Changing an antibody Fv against a Flavobacteriales carboxypeptidase regulatory-like domain-containing protein

An arginine on a target loop stood out at this site, held between two heavy-chain glutamates, while the light chain lay along the neighbouring strands. The target was a carboxypeptidase regulatory-like domain-containing protein from a Flavobacteriales bacterium, possibly just one domain of it. All structures and outcomes here were computed, and no affinity was measured.

Target: MIRSLPFLFLLVPLSALRAQDTLRVQVYGAVVHAVTDLPVLEALVEWYDADGHRQAVNQTNNEGRYAFFVRTTGELELRVSENGFEPYNERLSVTPGESAREFTIRLVPK

Starting Fv: VH: EVQLQESGAELMKPGASVKISCKATGYDITDYHIEWIKQRPGHSLEWIGEIDPSNGIAYYNEKVKGKVTFTADASSNTAYMQLSSLTSEDSAVYYCARLDKNTVYWGQGTTLTVSS VL: DIELTQSPATLSVTPGDSVSLSCRASQSVGNALHWYQQKSHESPRLLIKYATRLISGIPSRFSGSGSGTDFTLSINSVETEDFGVYFCQQLEAKPFTFGGGTKLDIK

Folding the sequences together gives this model.
């Protein structure tokens, strides 16, 4: 109670600071062929914010895995593409206090 | 083959506006974002933003907010960057670029000189 | 913004020397780091994508290593065509910033 009064205009309450100060959440996982479960290497993996702005561009590694650091909580759109596959789009919600989220992506062949 | 062809060098007066074009050949410009990069003489590369030509959604580096506007015309396969209220700080080479899963394609650069 | 600090600013070498160029990020960028070469009066050319992946057509004397915050571009046995400026760029978070560059001068 007393700790929150003197600097409300300059300071964020400790609980709000913790929720607001989650600087990034790692979103990571595999990209696989939807039928065979084989990894899809070098697939392009992008994420977009709720306003449609692309925030990061990444590519799956030699094990078909990707990782992002999402800097905000809330809605995001994950887009994945590779030659020979239908484009993949998925909406995710990142909650305050999360440190990491695993998400496996299954690409549907054309 | 993919190519990005920029418009020619510009000599401009302070306070004017200029529009630099980036014509894509070898692919449909609406399939990829177009990046814009500034390079002042003696300085590093500065990412100034990008546009999604399929819907016109653009993002601007905070450092250039209010200075630049990105547009794209799908029918001419061309992206544009307009700079307004030119000053000597806007004198630079301006590149357009396209990220791809395999590589990055760069335009040849447009030299802008702003002199009184 | 994620700041990329490149060192050294200038490196003078004799052809045949091996060199390492450093790029350090102010925050982790995972592997989302590209290396470019820019020769005088030319557009940048991508050498290494995603920290370690050599671009097709780039000589195998170029290699990239590192992850997170510390990245290295290595040139094994420098050749005269390698002179120019080398830049790193991160793609982890907008704005997609570049480093200040390392100028490779060949004696």
């Amino acid at each position: 109670m007393i700790r929150s009064l003197p600097f409300l205009f300059l300071l964020v309450p400790l609980s709000a600071l913790r929720a607001q100060d989650t600087l990034r959440v790692q979103v990571y996982g595999a990209v696989v062929h939807a039928v065979t479960d084989l990894p899809v290497l070098e697939a392009l993996v992008e994420w977009y914010d709720a306003d449609g702005h692309r925030q990061a561009v990444n590519q799956t590694n030699n094990e078909g895995r990707y990782a992002f650091f999402v800097r905000t909580t809330g809605e995001l759109e994950l887009r994945v593409s590779e030659n020979g596959f239908e484009p993949y789009n998925e909406r995710l919600s990142v909650t305050p206090g999360e440190s990491a989220r695993e998400f496996t992506i299954r690409l549907v062949p054309k | 083959e993919v190519q990005l062809q920029e418009s020619g060098a510009e000599l401009m007066k302070p306070g004017a506006s200029v529009k630099i074009s980036c014509k894509a050949t070898g692919y449909d410009i609406t399939d990829y974002h177009i990046e814009w990069i500034k390079q002042r003489p003696g300085h590093s590369l500065e990412w100034i933003g990008e546009i999604d030509p399929s819907n016109g959604i653009a993002y601007y580096n905070e450092k250039v907010k209010g200075k630049v506007t990105f547009t794209a015309d799908a029918s001419s396969n061309t992206a544009y960057m307009q700079l307004s209220s030119l000053t000597s700080e806007d004198s630079a080479v301006y590149y357009c670029a396209r990220l791809d899963k395999n590589t990055v394609y760069w335009g040849q650069g447009t030299t802008l000189t702003v002199s009184s | 913004d994620i700041e990329l600090t490149q060192s050294p600013a200038t490196l003078s070498v004799t052809p045949g020397d091996s060199v390492s160029l450093s790029c350090r990020a102010s925050q982790s960028v995972g592997n989302a780091l590209h290396w470019y070469q820019q020769k005088s009066h030319e557009s940048p050319r991508l050498l290494i994508k995603y920290a370690t992946r050599l671009i097709s057509g780039i000589p195998s004397r170029f290699s990239g290593s590192g992850s997170g915050t510390d990245f290295t571009l290595s040139i094994n046995s420098v050749e005269t065509e390698d002179f120019g400026v080398y830049f790193c760029q991160q793609l982890e978070a907008k704005p997609f910033t570049f480093g200040g560059g390392t100028k490779l001068d060949i004696k």

Numbering is sequential along each chain. Residues marked heavy or light belong to the antibody, and each variant was compared with the working design, the best so far.

1. Light G30V and E92D came together. In CDR-L1, Gly30 had no steady contact; in CDR-L3, Glu92 lay against target Phe69 and hydrogen-bonded to its backbone. The pair seemed to leave predicted affinity far higher, and both were kept. Val30 packed on target Ala67 and Phe69, light Ser28 also reached Phe69, and Asp92 only brushed the surface. Covering that hydrophobic patch plausibly helped, though neither change was tested alone.

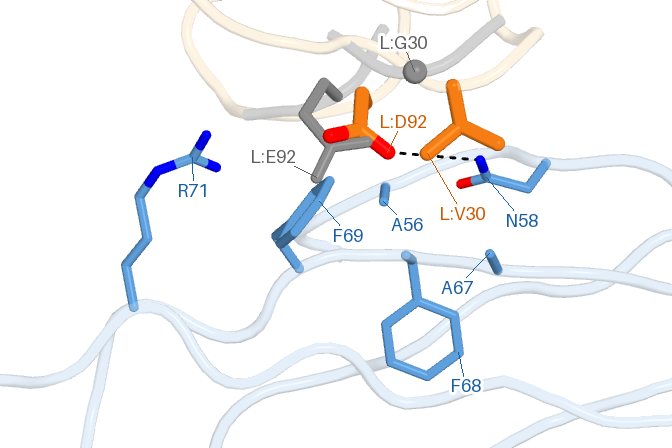
Light G30V and E92D near target Ala67, Phe69 and Arg71, with old side chains gray, new ones orange and target residues blue. Dashes in these pictures mark polar contacts in a single prediction; the text goes by what most predictions agree on, which may be fewer bonds.

2. Heavy L99Y replaced a CDR-H3 leucine that grazed target Arg54 and Val57. Set against the working design, its modelled binding was inferior. Tyr99 only grazed Arg54, and light Tyr50 stopped packing on Val57, so the larger ring may have disturbed its neighbours.

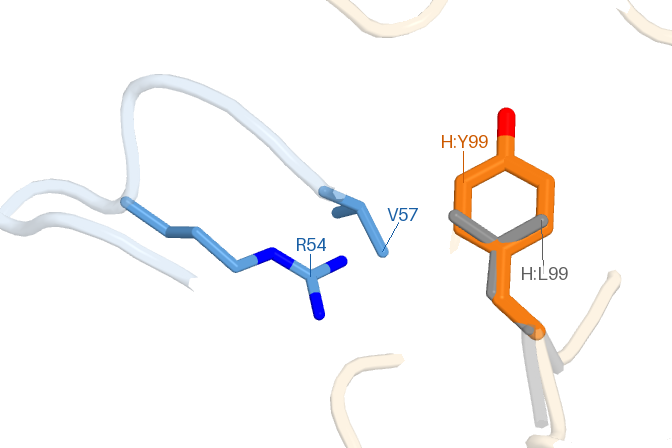
Heavy L99Y beside target Arg54 and Val57.

3. Light F96Y added a hydroxyl to a CDR-L3 ring resting on target Gln55, Ala56 and Val57. This variant was predicted to lose a great deal of affinity. No reliable binding pose emerged, so I can only guess that the spot lacked room or a partner for the hydroxyl.

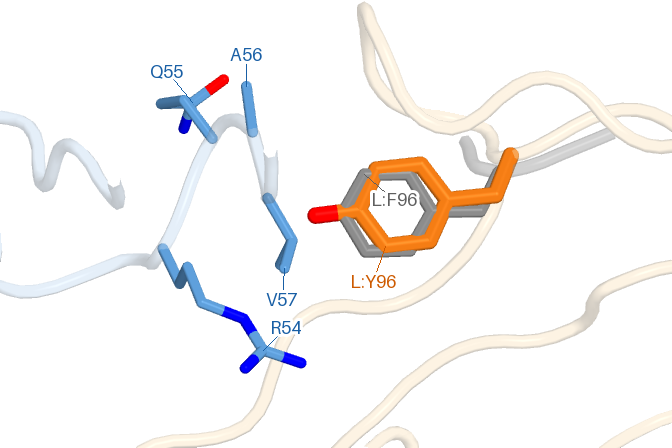
Light F96Y with target Arg54 through Val57.

4. Light Y50H changed a CDR-L2 tyrosine that covered target Val57, Asn58 and Gln59 and hydrogen-bonded to the Val57 backbone. It yielded an Fv expected to grip less firmly. His50 still touched Asn58 and Gln59, and hydrogen-bonded to Gln59, but left Val57. Perhaps the polar imidazole suited this spot poorly.

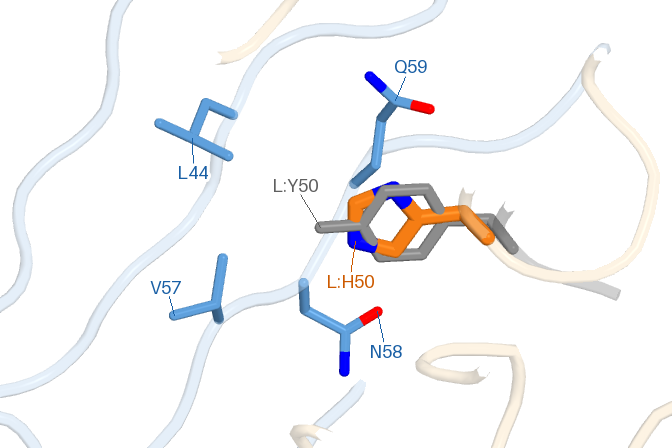
Light Y50H near target Val57, Asn58 and Gln59.

5. Light S28T added a methyl to the CDR-L1 serine lying against target Phe69. Computed affinity appeared to stay where it was. Thr28 made the same contact, so the methyl apparently added little.

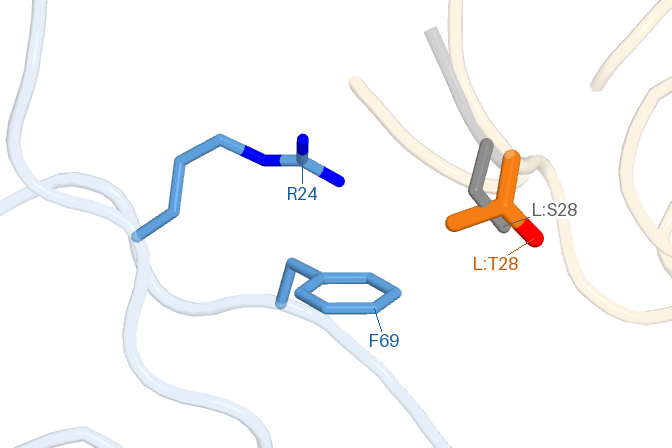
Light S28T with target Arg24 and Phe69.

6. Light R53L removed a CDR-L2 arginine that packed on target Glu42 and Asn61 and hydrogen-bonded to Asn62 and the Thr60 and Asn61 backbones. Modelled binding fell below that of the working design. Leu53 found no steady contact, and light Leu91 and Phe96 slipped off target Val57, although light Asn31 gained a bond to target Asn58. Leucine probably fitted this polar edge badly.

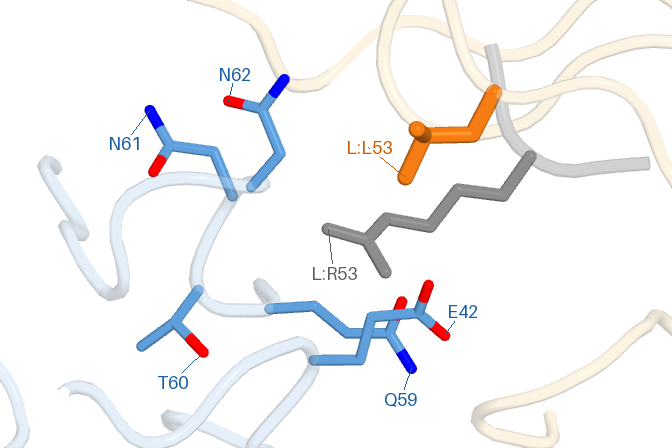
Light R53L near target Glu42, Thr60, Asn61 and Asn62.

7. Heavy K101T shortened a CDR-H3 lysine that touched target Leu44 and bonded through its backbone to target Gln59. The variant was predicted to lose affinity. Thr101 kept the backbone bond but lost Leu44, and contacts around target Val57 shifted. Reach and charge may have mattered, since the lysine had paired with target Glu82 in the starting model.

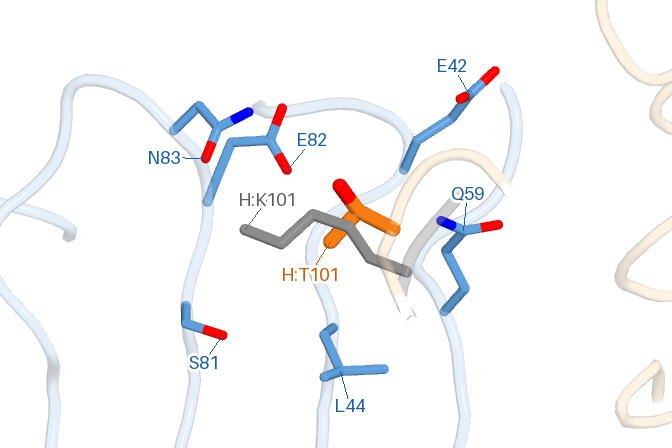
Heavy K101T near target Leu44, Gln59 and Glu82.

8. Light Y50I returned to the tyrosine spanning target Val57 to Gln59. It gave a firmer predicted grip and was carried forward. Ile50 packed only on Gln59, light Asn31 gained a hydrogen bond to target Asn58, and light Arg53 let go of target Thr60 and Asn61. These contacts hardly explain the gain; possibly a branched, nonpolar side chain fitted better than either ring.

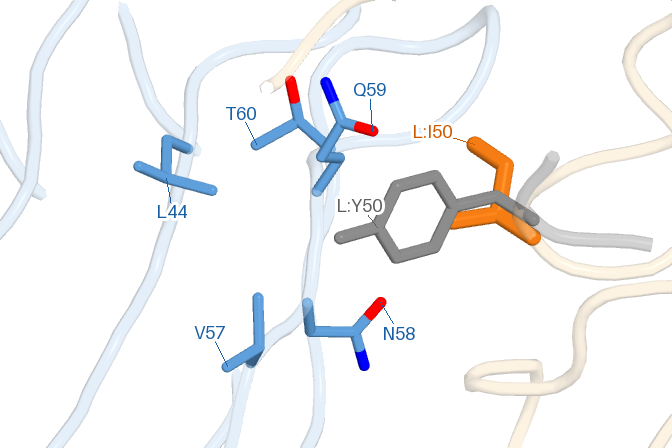
Light Y50I near target Val57, Asn58 and Gln59.

9. Light Q27G removed a CDR-L1 side chain hydrogen-bonded to target Arg71. It seemed to leave modelled affinity about level. Gly27 merely brushed target Arg24, and light Asn31 lost its bond to target Asn58, suggesting that neither bond was worth much.

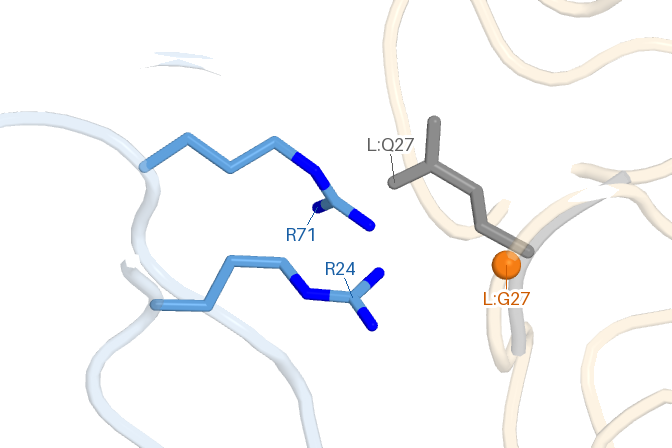
Light Q27G with target Arg24 and Arg71.

10. Light K94F replaced a CDR-L3 lysine that lay along target Arg54 and Gln55 and hydrogen-bonded to the Arg54 backbone. Predicted binding was indistinguishable from the working design's. Phe94 packed on target His53 and Gln55 and paired backbones with Gln55. Heavy Tyr59 gained His53 while heavy Ile57 lost target Gly52 and His53, so gains and losses may have cancelled.

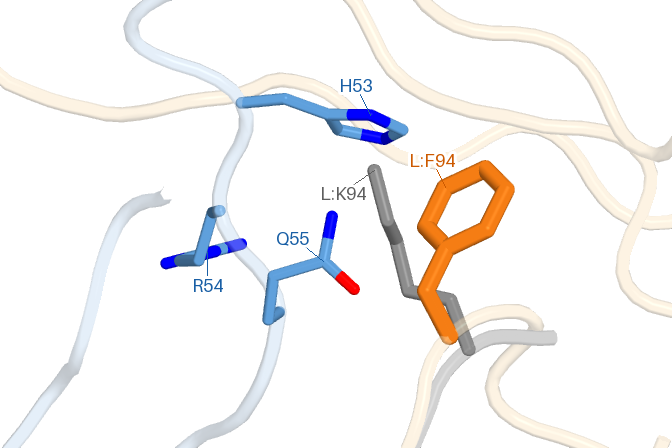
Light K94F beside target His53, Arg54 and Gln55.

11. Heavy A58G trimmed a CDR-H2 alanine in faint contact with target His53. The variant was expected to lose affinity. Gly58 touched His53 just as faintly, and light Asn31 lost its bond to target Asn58. That explains little, though glycine may have loosened the backbone.

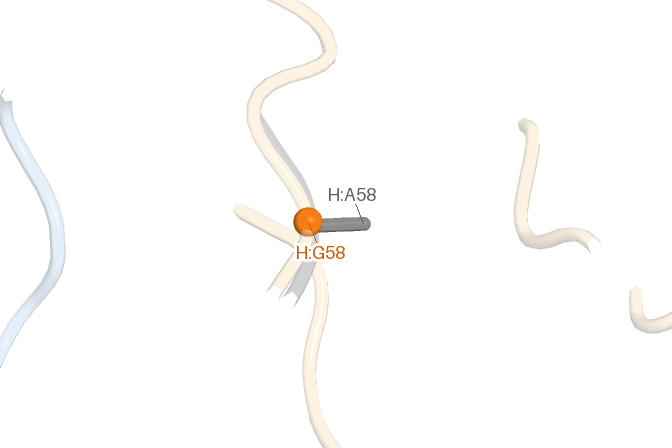
Heavy A58G, with no target residue close enough to be drawn.

12. Light D92G and F96Y were combined. Asp92 by now held target Arg71 through a salt bridge and a backbone hydrogen bond, and Phe96 rested on target Gln55 to Val57. The resulting Fv gripped less firmly in the prediction. Both new residues only skimmed the target, though light Asn31 bonded to the target Gln59 backbone. Tyr96 had already fared badly alone, so the cost of losing Asp92 stayed unclear.

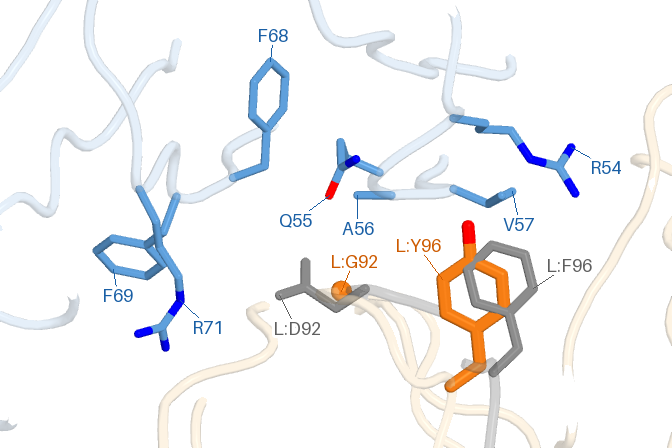
Light D92G and F96Y near target Gln55, Ala56, Val57 and Arg71.

13. Light R53G removed the arginine, now salt-bridged to target Glu42. Predicted affinity came out lower. Gly53 made no lasting contact and nothing else compensated; an empty position or a more flexible loop could have been responsible.

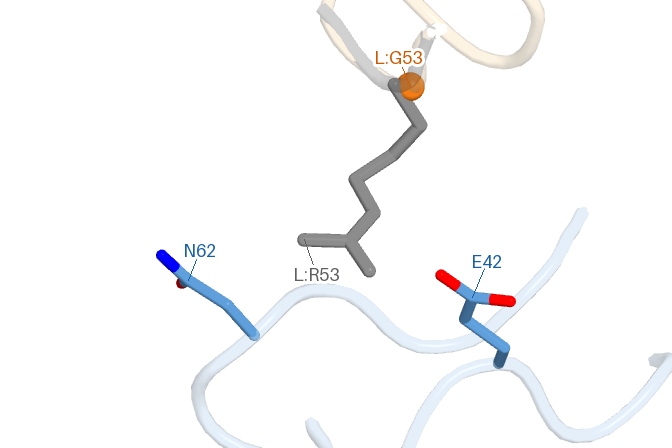
Light R53G with target Glu42 and Asn62.

14. Light K94V revisited the lysine lying along target Arg54 and Gln55. Against the working design its modelled binding was superior, and the change was kept. Val94 packed on Gln55 and paired backbones with it, and heavy Tyr59 reached target His53. Unlike phenylalanine, valine left the heavy Ile57 contacts intact, so its compact, strand-favouring shape probably fitted better.

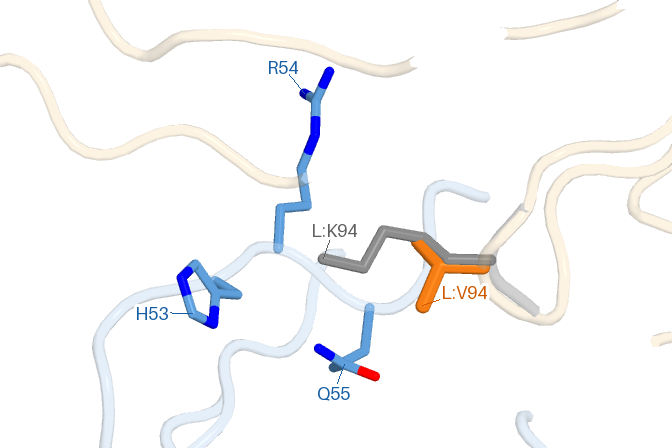
Light K94V beside target His53, Arg54 and Gln55.

15. Light R53V replaced the arginine, which here packed on and salt-bridged target Glu42 and hydrogen-bonded to target Asn62. This variant was predicted to keep about the same affinity. Val53 grazed Glu42, heavy Lys101 gained target Leu44, and light Ala32 lost target Asn58. The salt bridge thus looked dispensable here. The contacts do not show why valine was tolerated when leucine and glycine, in earlier backgrounds, were not.

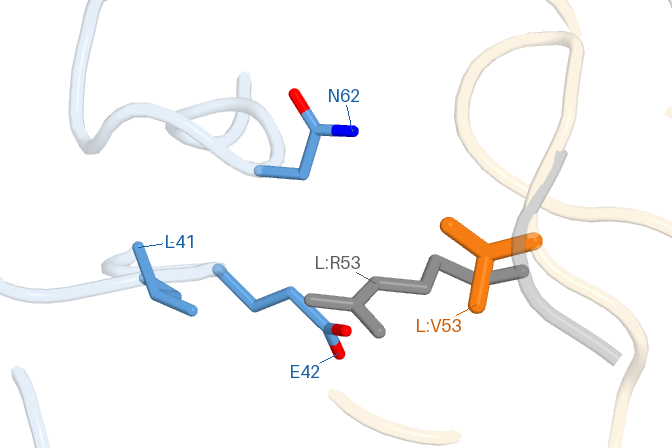
Light R53V near target Leu41, Glu42 and Asn62.

16. Light N31Q lengthened the CDR-L1 asparagine hydrogen-bonded to target Asn58. It yielded an Fv expected to grip just as firmly. Gln31 bonded to the target Gln59 backbone instead, and light Ala32 left Asn58, apparently an even trade.

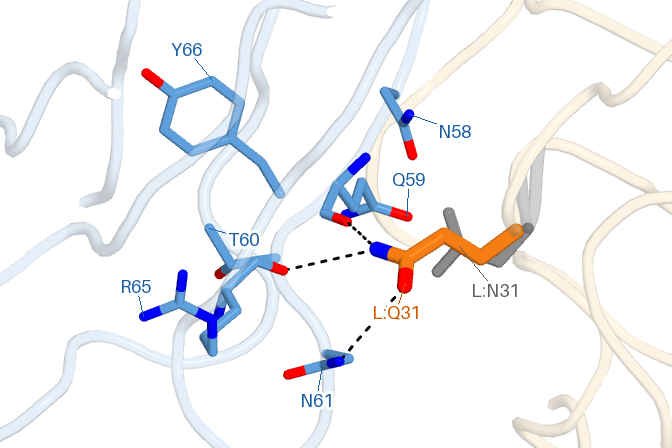
Light N31Q near target Asn58 and Gln59.

17. Heavy K101R changed the lysine, now salt-bridged to target Glu82 and still backbone-bonded to target Gln59. Computed affinity seemed unchanged. Arg101 kept both interactions, packed on Glu82 and added a hydrogen bond to target Ser81. Either long, positive side chain appeared to serve.

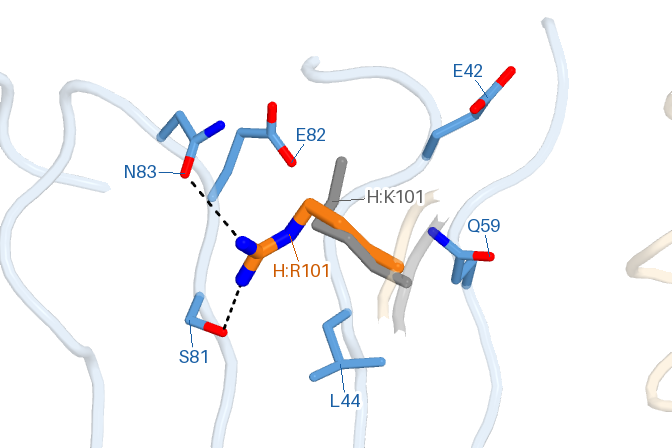
Heavy K101R near target Gln59, Ser81 and Glu82.

18. Light N31S shortened the asparagine bonded to target Asn58. Its predicted binding matched the working design's. Ser31 made only glancing contact with Asn58, again suggesting that this bond contributed little.

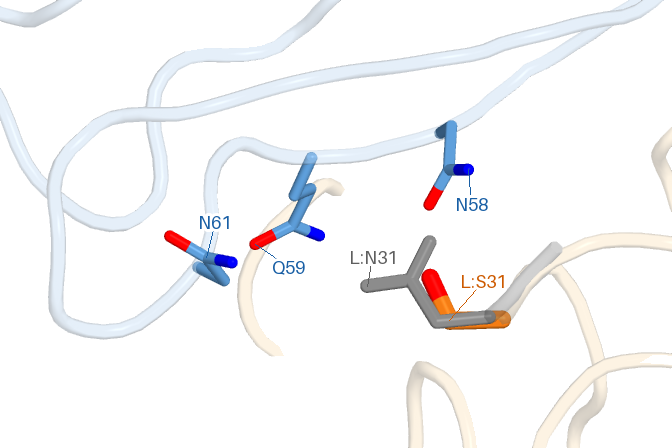
Light N31S near target Asn58, Gln59 and Asn61.

The best design was variant 14, carrying light G30V, Y50I, E92D and K94V with the heavy chain unchanged. Its modelled interface was confident, and its predicted binding far better than at the start.

Final Fv: VH: EVQLQESGAELMKPGASVKISCKATGYDITDYHIEWIKQRPGHSLEWIGEIDPSNGIAYYNEKVKGKVTFTADASSNTAYMQLSSLTSEDSAVYYCARLDKNTVYWGQGTTLTVSS VL: DIELTQSPATLSVTPGDSVSLSCRASQSVVNALHWYQQKSHESPRLLIKIATRLISGIPSRFSGSGSGTDFTLSINSVETEDFGVYFCQQLDAVPFTFGGGTKLDIK

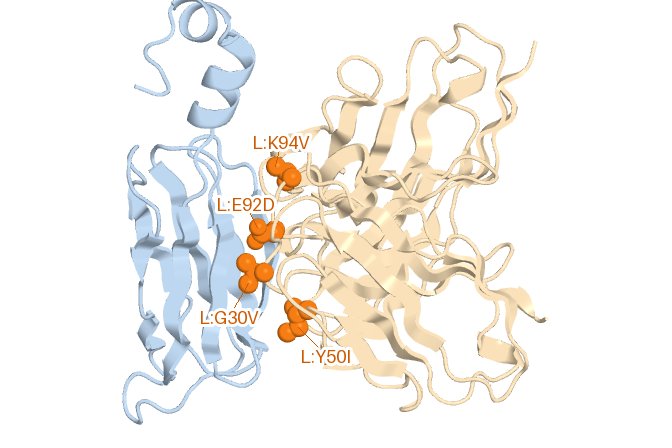
The final complex, with the target pale blue, the Fv pale orange and side chains differing from the start as orange spheres.

As for what this target wants, the predictions favoured compact hydrophobic side chains along its strands: light Val94 on target Gln55, light Ile50 on target Gln59 and, though only tested alongside Asp92, light Val30 on target Ala67 and Phe69. Light Leu91 and Val94 paired backbones with target Val57 and Gln55, with light Phe96 packed alongside.

Complementary charges surrounded that core. Heavy Glu35 and Glu50, never varied, held target Arg54 with heavy His33 packed against it, and light Asp92 met target Arg71. Heavy position 101 did best with lysine or arginine facing target Glu82.

The predictions argued most strongly against tyrosine at light 96. They also disfavoured tyrosine at heavy 99, threonine at heavy 101, glycine at heavy 58, histidine at light 50, and leucine or glycine at light 53. Light positions 27, 28 and 31 tolerated the changes tried, without any predicted gain.